Changing an antibody Fv against the phosphocarrier protein HPr

The target was HPr, the phosphocarrier protein of the phosphotransferase system: MVEKVLTVNLPQGLAARPAAEFVKRASSFSSQIRIGKNGHFVDAKSVLGVMSMAIARGESVTLQAEGSDAERAVETLAELLSRDTFE

The starting Fv, numbered sequentially along each chain, was: VH: QVQLVQSGAEVKKPGSSVKVSCKASGYTFTSSIISWVRQAPGQGLEYLGIIFPYNGNTNYNEKFKGRVTITADKSTSTAYMELSSLRSEDTAVYYCARQNEVDEDGDFGMDVWGQGTMVTVSS VL: DVVMTQSPLSLPVTLGQPASISCRSSQSLDDPYVFMQLYWFQQRPGQSPRRLIYKISNRDSGVPDRFSGSGSGTDFTLKISRVEAEDVGVYYCMQSNGLTSTFGQGTKLEIK

Predicted structure:
Amino acid sequence: MVEKVLTVNLPQGLAARPAAEFVKRASSFSSQIRIGKNGHFVDAKSVLGVMSMAIARGESVTLQAEGSDAERAVETLAELLSRDTFE
Amino acid sequence: QVQLVQSGAEVKKPGSSVKVSCKASGYTFTSSIISWVRQAPGQGLEYLGIIFPYNGNTNYNEKFKGRVTITADKSTSTAYMELSSLRSEDTAVYYCARQNEVDEDGDFGMDVWGQGTMVTVSS
Amino acid sequence: DVVMTQSPLSLPVTLGQPASISCRSSQSLDDPYVFMQLYWFQQRPGQSPRRLIYKISNRDSGVPDRFSGSGSGTDFTLKISRVEAEDVGVYYCMQSNGLTSTFGQGTKLEIK
Repeated sequence: MVEKVLTVNLPQGLAARPAAEFVKRASSFSSQIRIGKNGHFVDAKSVLGVMSMAIARGESVTLQAEGSDAERAVETLAELLSRDTFE
Repeated sequence: QVQLVQSGAEVKKPGSSVKVSCKASGYTFTSSIISWVRQAPGQGLEYLGIIFPYNGNTNYNEKFKGRVTITADKSTSTAYMELSSLRSEDTAVYYCARQNEVDEDGDFGMDVWGQGTMVTVSS
Repeated sequence: DVVMTQSPLSLPVTLGQPASISCRSSQSLDDPYVFMQLYWFQQRPGQSPRRLIYKISNRDSGVPDRFSGSGSGTDFTLKISRVEAEDVGVYYCMQSNGLTSTFGQGTKLEIK
């Protein structure tokens, strides 16, 4: 299992549109991917799951991945969440 | 047919609590968000918060944080909104609404509304 | 916080004439750092709100084509090309990022 803790820098965190973009990217990997806040994890490939975490800018989150592309998945998604925009 | 049916009108005293129910039918309850919105007499709409019935997670309007509690019961497809420490200015019609994805771009808007529940707070 | 400001707040209209309602947001919806969408709702007297328009300009199912939405940035408009008696009610714009939502004050449309 690959794990990384990071601070989200997206201005609106993982609200609906950013959550949908995050999920699209997570879904491009074959690994099982989870995102967590305060010890609670959801499927990173679920838009409703990700939105339900109400992750805000400046919050600490944990990415977990298992599978053949897990290292690439975590690195790519962590970079995405560290941006100040999805563009 | 998608429907949200709310509990009946309530009269409450200041300082008490009210719990309004919202029963969903005609769709998969866990596949959407339930929002709560209120409207004081002669006034506009005011957002209170949401629940994700999928896992029970909530997000509240900061103005009401600490007084509002939103819950859901998956077995009965029912959402609940409880407002505590009631004041006369909490007199309003309380609505639930289904917040559903409008397209694949992650836009969620309130597409189906309950009939509303009048809550009157008076001494 | 995003503030939504509607004008006018009261709109008396003659039957068959056009009506126009303005909604202004305190933050641009075109800002690449802001992920919000704009909606319009109608509330007829004694009824629950009904969604008319989603994503600025898309009419909901069953909404007559005399209703149209437009705008960009901070300025948005709902137009009714020809007001009918059934159009009496209060119209609200709303912005939402899916987790939080903010309504305008409402515009009361009346037949004069």

All structures and binding outcomes here are computed predictions, not assay results.

The first mutant was heavy-chain E104K + light-chain Y33L. Glu104 had no stable contact, while Tyr33 lay against target Pro11, Asp84 and Thr85. The pair ranked lower than the start, which remained the parent sequence. Lys104 only grazed target Ala20, Leu33 missed Asp84, and light-chain Pro32 lost its backbone hydrogen bond to Thr85. Leucine may have covered this patch less well, though the changes were not separated.

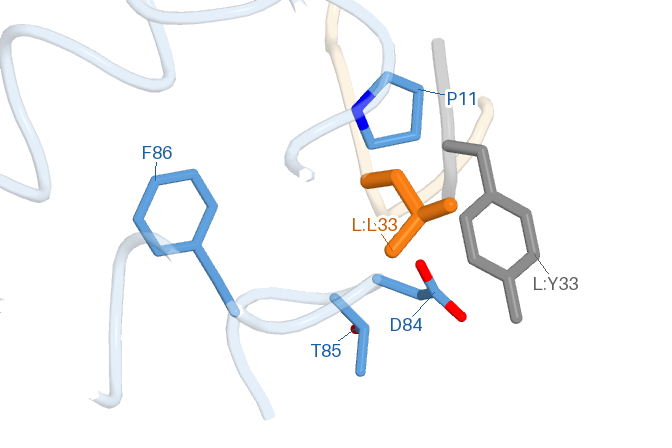
Light-chain Y33L beside target Pro11, Asp84 and Thr85, with the old side chain gray, the new one orange and the target blue. Only one of the repeated predictions is pictured each time, with dashes for its possible hydrogen bonds; only those that persist from model to model count as bonds in the text.

Light-chain L99I altered a CDR-L3 leucine touching target Ala15, Met51 and Ala54. It was predicted to bind worse. Isoleucine lost Ala54, and the light-chain Pro32 hydrogen bond went too. Branching nearer the backbone probably fitted this hydrophobic patch less well.

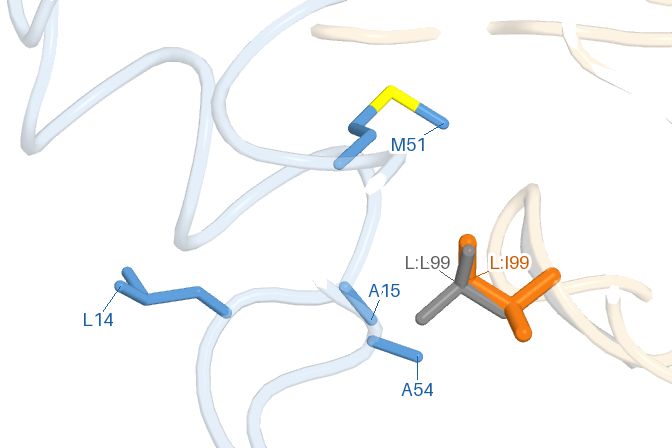
Light-chain L99I with target Ala15, Met51 and Ala54.

Heavy-chain F52H replaced a CDR-H2 ring resting on target Leu48, Met51 and Ser52. The predicted effect was strongly negative. No reliable pose emerged, but a smaller, polar ring plausibly made a poor partner for leucine and methionine.

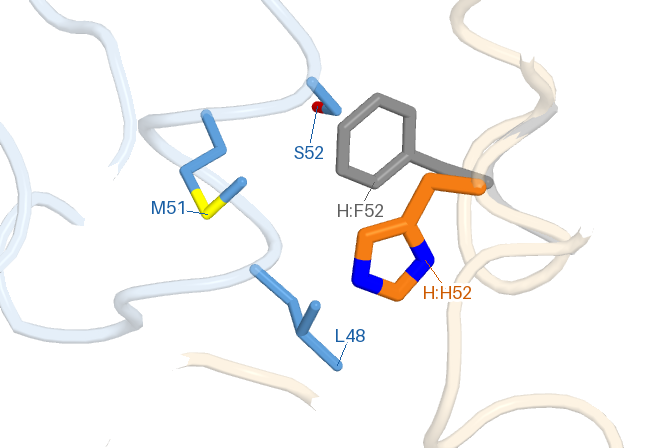
Heavy-chain F52H, laid onto the parent pose, with target Leu48, Met51 and Ser52.

Light-chain Y33F + G98I + L99M changed the tyrosine on target Pro11, Asp84 and Thr85, a glycine skimming Ala16 and Met51, and the leucine on Ala15, Met51 and Ala54. This mutant ranked far lower. The pose shifted: Ile98 met target Met51, but Phe33 only brushed Gln12, Met99 had no lasting partner, and heavy-chain Asn57 lost a hydrogen bond to target Ser52. Bulk replacing glycine might have displaced the Fv, but no single change could be blamed.

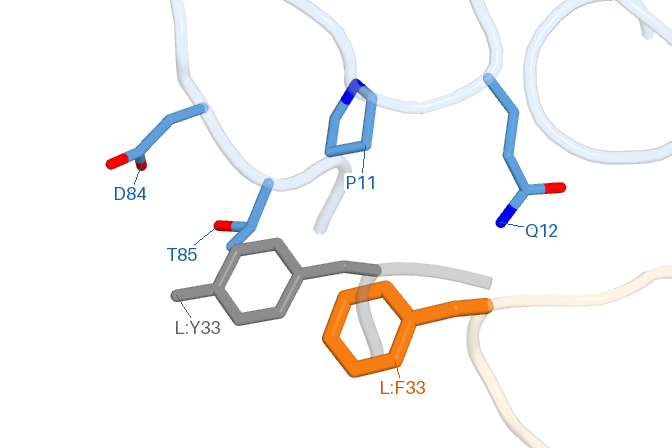
Light-chain Y33F with target Pro11, Gln12, Asp84 and Thr85.

In heavy-chain Y54F + light-chain N97D, the old tyrosine touched target Gly49, while the asparagine contacted Ala15 and shared a backbone hydrogen bond with Ala16. The combination was computed to be favorable and became the parent sequence. Phe54 spread across target Leu48, Gly49 and Ser52, and Asp97 kept the asparagine's contacts. Heavy-chain Asp107 gained a salt bridge to target Arg17, although the light-chain Pro32 bond disappeared. Losing the hydroxyl may have let the ring settle closer, and added negative charge may have suited the region around Arg17.

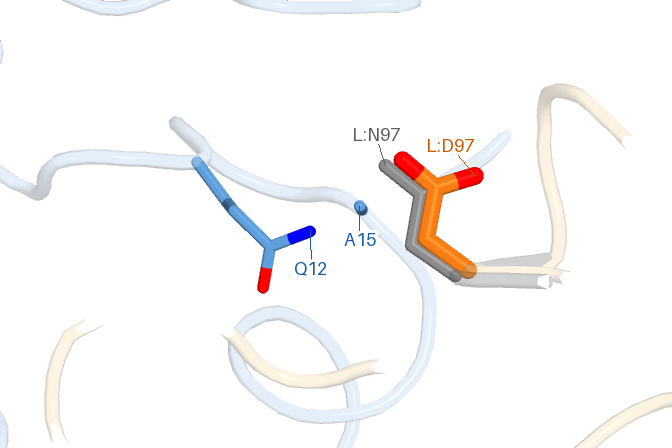
Light-chain N97D with target Gln12 and Ala15.

Heavy-chain D105Y changed a CDR-H3 aspartate that made a backbone hydrogen bond to target Arg17. It was predicted to improve binding and was carried forward. Tyr105 lay against Arg17, while light-chain Phe35 left target Pro18. Arginine offers a flat charged group and an aliphatic stem, so a ring lying along it apparently outweighed the lost negative charge.

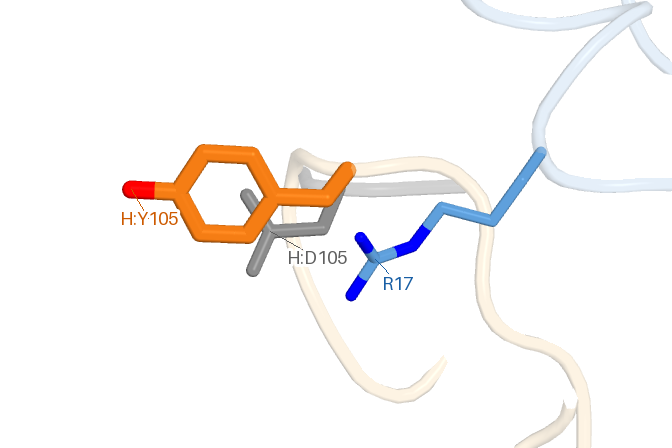
Heavy-chain D105Y with target Arg17.

Light-chain D97S shortened the residue that touched target Ala15 and bonded to the Ala16 backbone. It was predicted to bind much worse. Serine kept the backbone bond but lost Ala15, and heavy-chain Phe108 came off target Val47. The side chain's size or charge therefore seemed to matter as well.

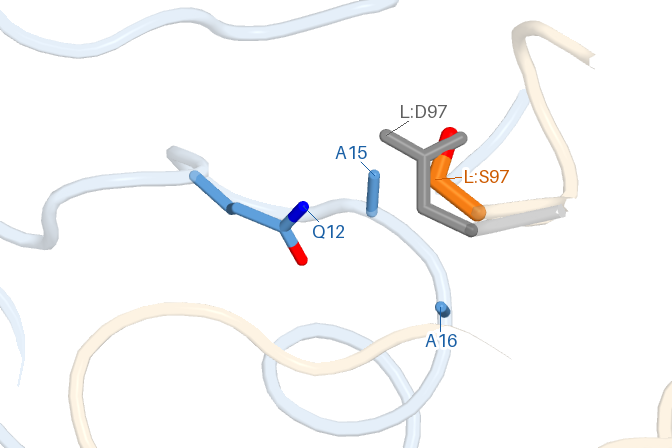
Light-chain D97S with target Gln12, Ala15 and Ala16.

Light-chain Y33L + F35W altered CDR-L1, where Tyr33 covered target Pro11, Asp84 and Thr85, and Phe35 touched Arg17 and made a backbone hydrogen bond to Gln12. The predicted effect was negative. Leu33 again missed Asp84. Trp35 reached target Pro18 but lost the Gln12 bond, and light-chain Lys55 ended up near target Arg17. Both the lost contacts and repulsion between positive charges could have contributed.

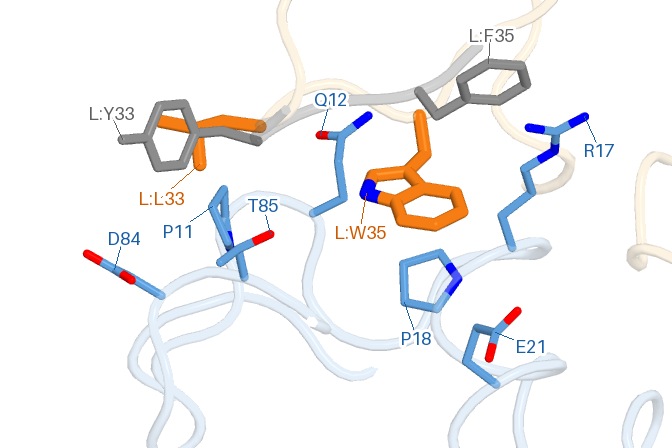
Light-chain Y33L + F35W with target Pro11, Gln12, Arg17, Pro18, Asp84 and Thr85.

Next came heavy-chain S31F + heavy-chain F108V + light-chain G98S. Phe108 sat on target Val47, Leu48 and Met51, whereas Ser31 only skimmed Leu48, and Gly98 skimmed Ala16 and Met51. The set was computed to be highly unfavorable. The complex could not be placed with confidence. Shrinking Phe108 on that hydrophobic surface was a plausible cause, as was crowding from either enlarged residue.

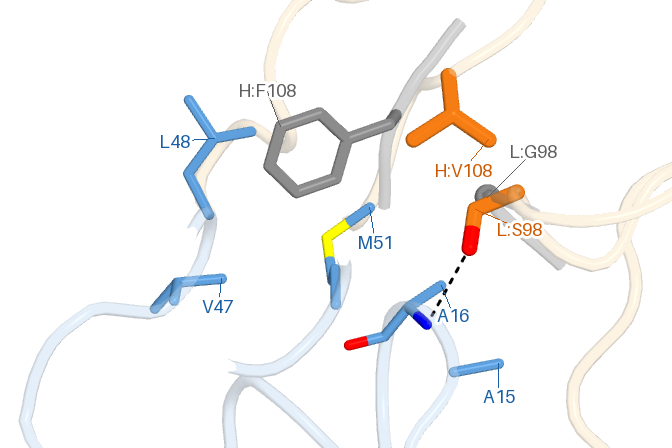
Heavy-chain F108V + light-chain G98S with target Ala16, Val47, Leu48 and Met51.

Heavy-chain S31N changed only the serine at the edge of target Leu48. It ranked lower. Asparagine made the same marginal contact, so the contacts did not explain the drop.

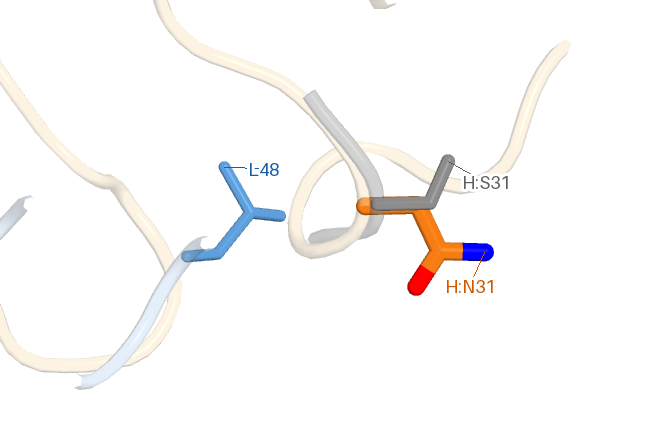
Heavy-chain S31N with target Leu48.

Heavy-chain D107Y + light-chain D30Q + light-chain D60A removed three aspartates. Asp107 held the salt bridge to target Arg17, and the others had no persistent contact. The mutant was predicted to bind better and became the parent sequence. Tyr107 gave up Arg17 and took over target Val47, Leu48 and Met51 from heavy-chain Phe108. Heavy-chain Tyr105 gained a backbone hydrogen bond with Arg17, and light-chain Phe35 reached target Phe86. Gln30 and Ala60 stayed out of contact, making a rearranged CDR-H3 the likeliest explanation, although the reduced negative charge could also have mattered.

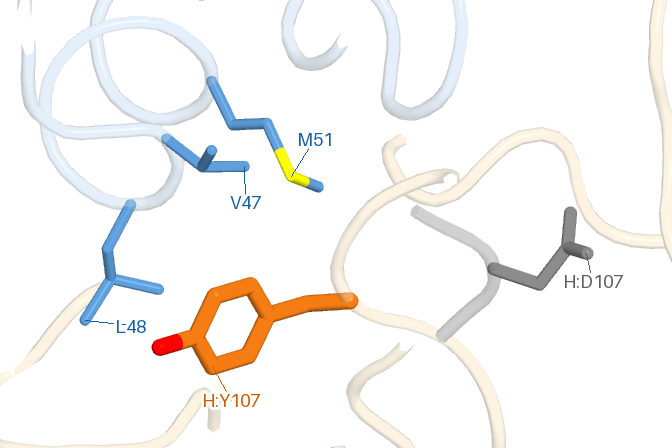
Heavy-chain D107Y, with the old binder laid onto the new pose, beside target Val47, Leu48 and Met51.

Heavy-chain F52Y + light-chain P32S + light-chain L99M changed the ring on target Leu48, Met51 and Ser52, a proline grazing Thr85 and Phe86, and the leucine on Ala15, Met51 and Ala54. It was predicted to impair binding severely. With no trustworthy pose, disruption around target Met51 was only a guess.

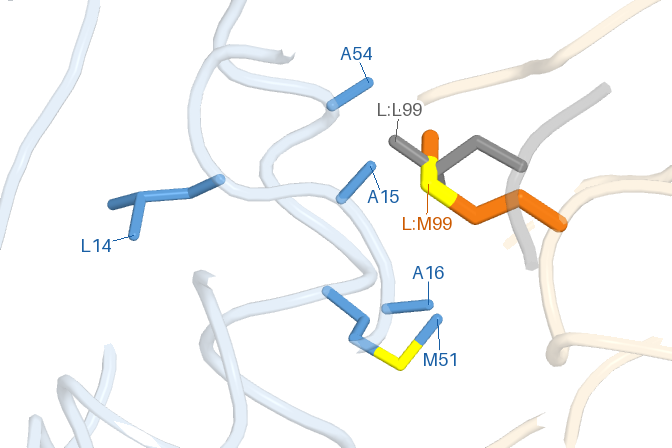
Light-chain L99M with target Ala15, Met51 and Ala54.

Light-chain Y33F + F35W + D97N involved the tyrosine on target Pro11, Asp84 and Thr85, the phenylalanine at Gln12, Arg17 and Phe86, and the aspartate at Ala15 and Ala16. It ranked below the parent sequence. Phe33 retained only target Thr85 and Trp35 only Arg17, while Asn97 kept the aspartate's contacts. That suggested a poorer CDR-L1 fit, without excluding a cost from the lost charge.

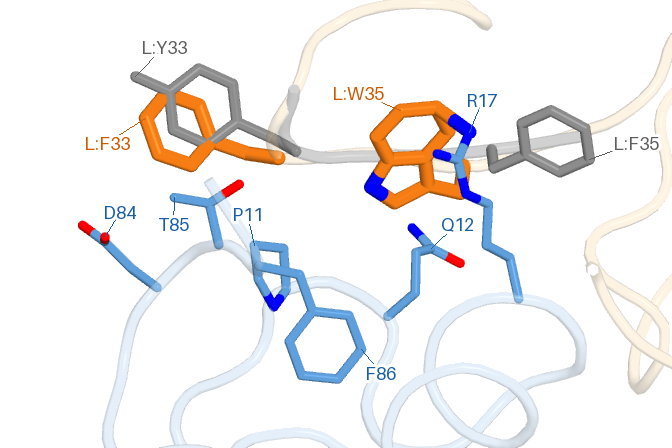
Light-chain Y33F + F35W with target Pro11, Gln12, Arg17, Asp84, Thr85 and Phe86.

In heavy-chain N59L + light-chain V34Q, the old residues touched target Ala54 and Gln12, respectively. The pair was computed to be unfavorable. Gln34 still met Gln12, but Leu59 hardly reached Ala54. Light-chain Leu99 also lost Ala54, and light-chain Phe35 lost target Phe86, so the changes may have unsettled their neighbors.

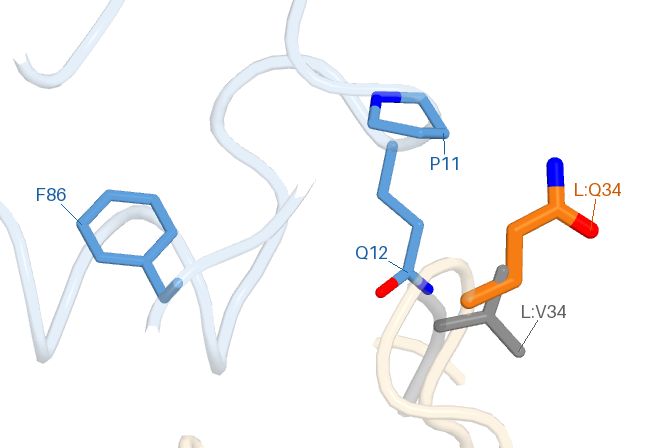
Light-chain V34Q with target Pro11, Gln12 and Phe86.

Heavy-chain F52Y, on its own, added a hydroxyl to the ring on target Leu48, Met51 and Ser52. It ranked far lower. As with histidine, no dependable pose was found, suggesting a snug site intolerant of polar groups. This change alone could have accounted for the earlier triple mutant containing it.

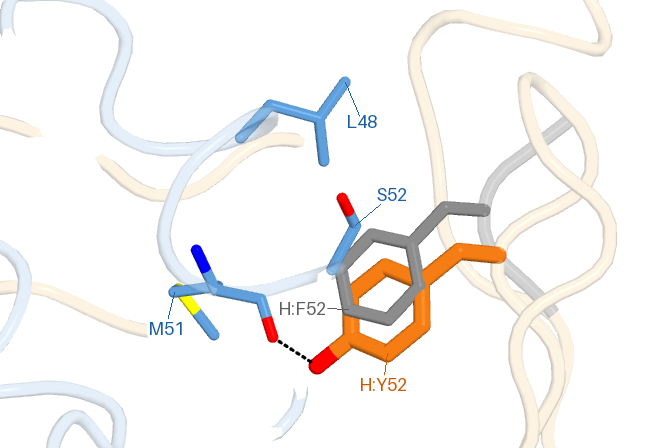
Heavy-chain F52Y with target Leu48, Met51 and Ser52.

Heavy-chain T30V + heavy-chain N59Y + light-chain V34W replaced a threonine brushing target Leu48, the asparagine on Ala54 and the valine on Gln12. The predicted effect was large and negative. Val30 stayed marginal, Tyr59 kept Ala54, and Trp34 added target Pro11. However, heavy-chain Asn57 lost a hydrogen bond to target Ser52, and light-chain Phe35 and Asp97 lost target Phe86 and Ala15, respectively. The larger rings perhaps pushed established contacts apart.

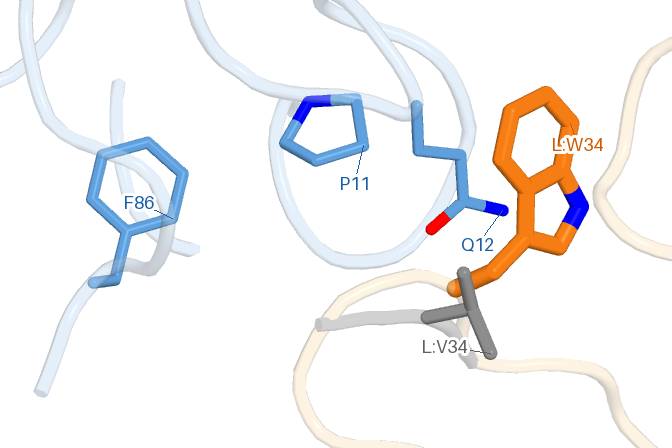
Light-chain V34W with target Pro11, Gln12 and Phe86.

The best design carried heavy-chain Y54F + D105Y + D107Y and light-chain D30Q + D60A + N97D. It ranked far higher than the start, with a confidently predicted interface: VH: QVQLVQSGAEVKKPGSSVKVSCKASGYTFTSSIISWVRQAPGQGLEYLGIIFPFNGNTNYNEKFKGRVTITADKSTSTAYMELSSLRSEDTAVYYCARQNEVDEYGYFGMDVWGQGTMVTVSS VL: DVVMTQSPLSLPVTLGQPASISCRSSQSLQDPYVFMQLYWFQQRPGQSPRRLIYKISNRASGVPDRFSGSGSGTDFTLKISRVEAEDVGVYYCMQSDGLTSTFGQGTKLEIK

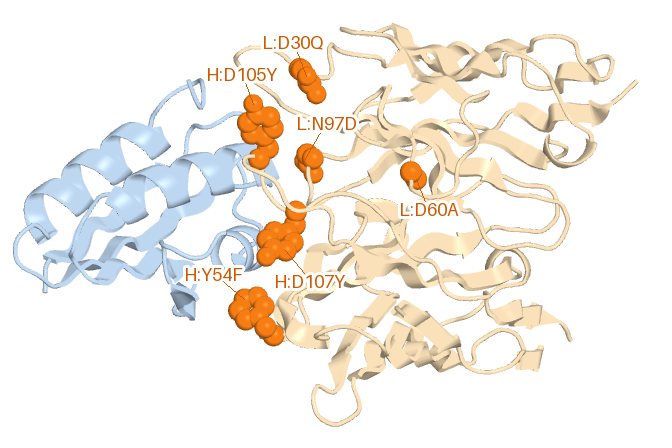
The final complex, with HPr pale blue, the Fv pale orange and side chains differing from the start as orange spheres.

Overall, the predictions favored aromatic cover over the target helix bearing Val47, Leu48, Met51 and Ser52. Heavy-chain Phe52, Phe54 and Tyr107 supplied it, with heavy-chain Ile33 on Leu48 and heavy-chain Asn55 and Asn57 hydrogen bonding to Ser52. Beside target Arg17, they preferred tyrosine to aspartate at heavy-chain position 105. In the light chain, they favored Asp97 at target Ala15 and Ala16, leucine at position 99 to reach target Ala54, Tyr33 across target Pro11, Asp84 and Thr85, and Phe35 among target Gln12, Arg17 and Phe86.

The clearest things to avoid, from single changes, were a polar ring at heavy-chain 52 and serine at light-chain 97, followed by isoleucine at light-chain 99 and asparagine at heavy-chain 31. Combined mutants argued less directly against replacing light-chain Tyr33 or Phe35, shrinking heavy-chain Phe108, or enlarging heavy-chain Asn59 or light-chain Val34 and Gly98.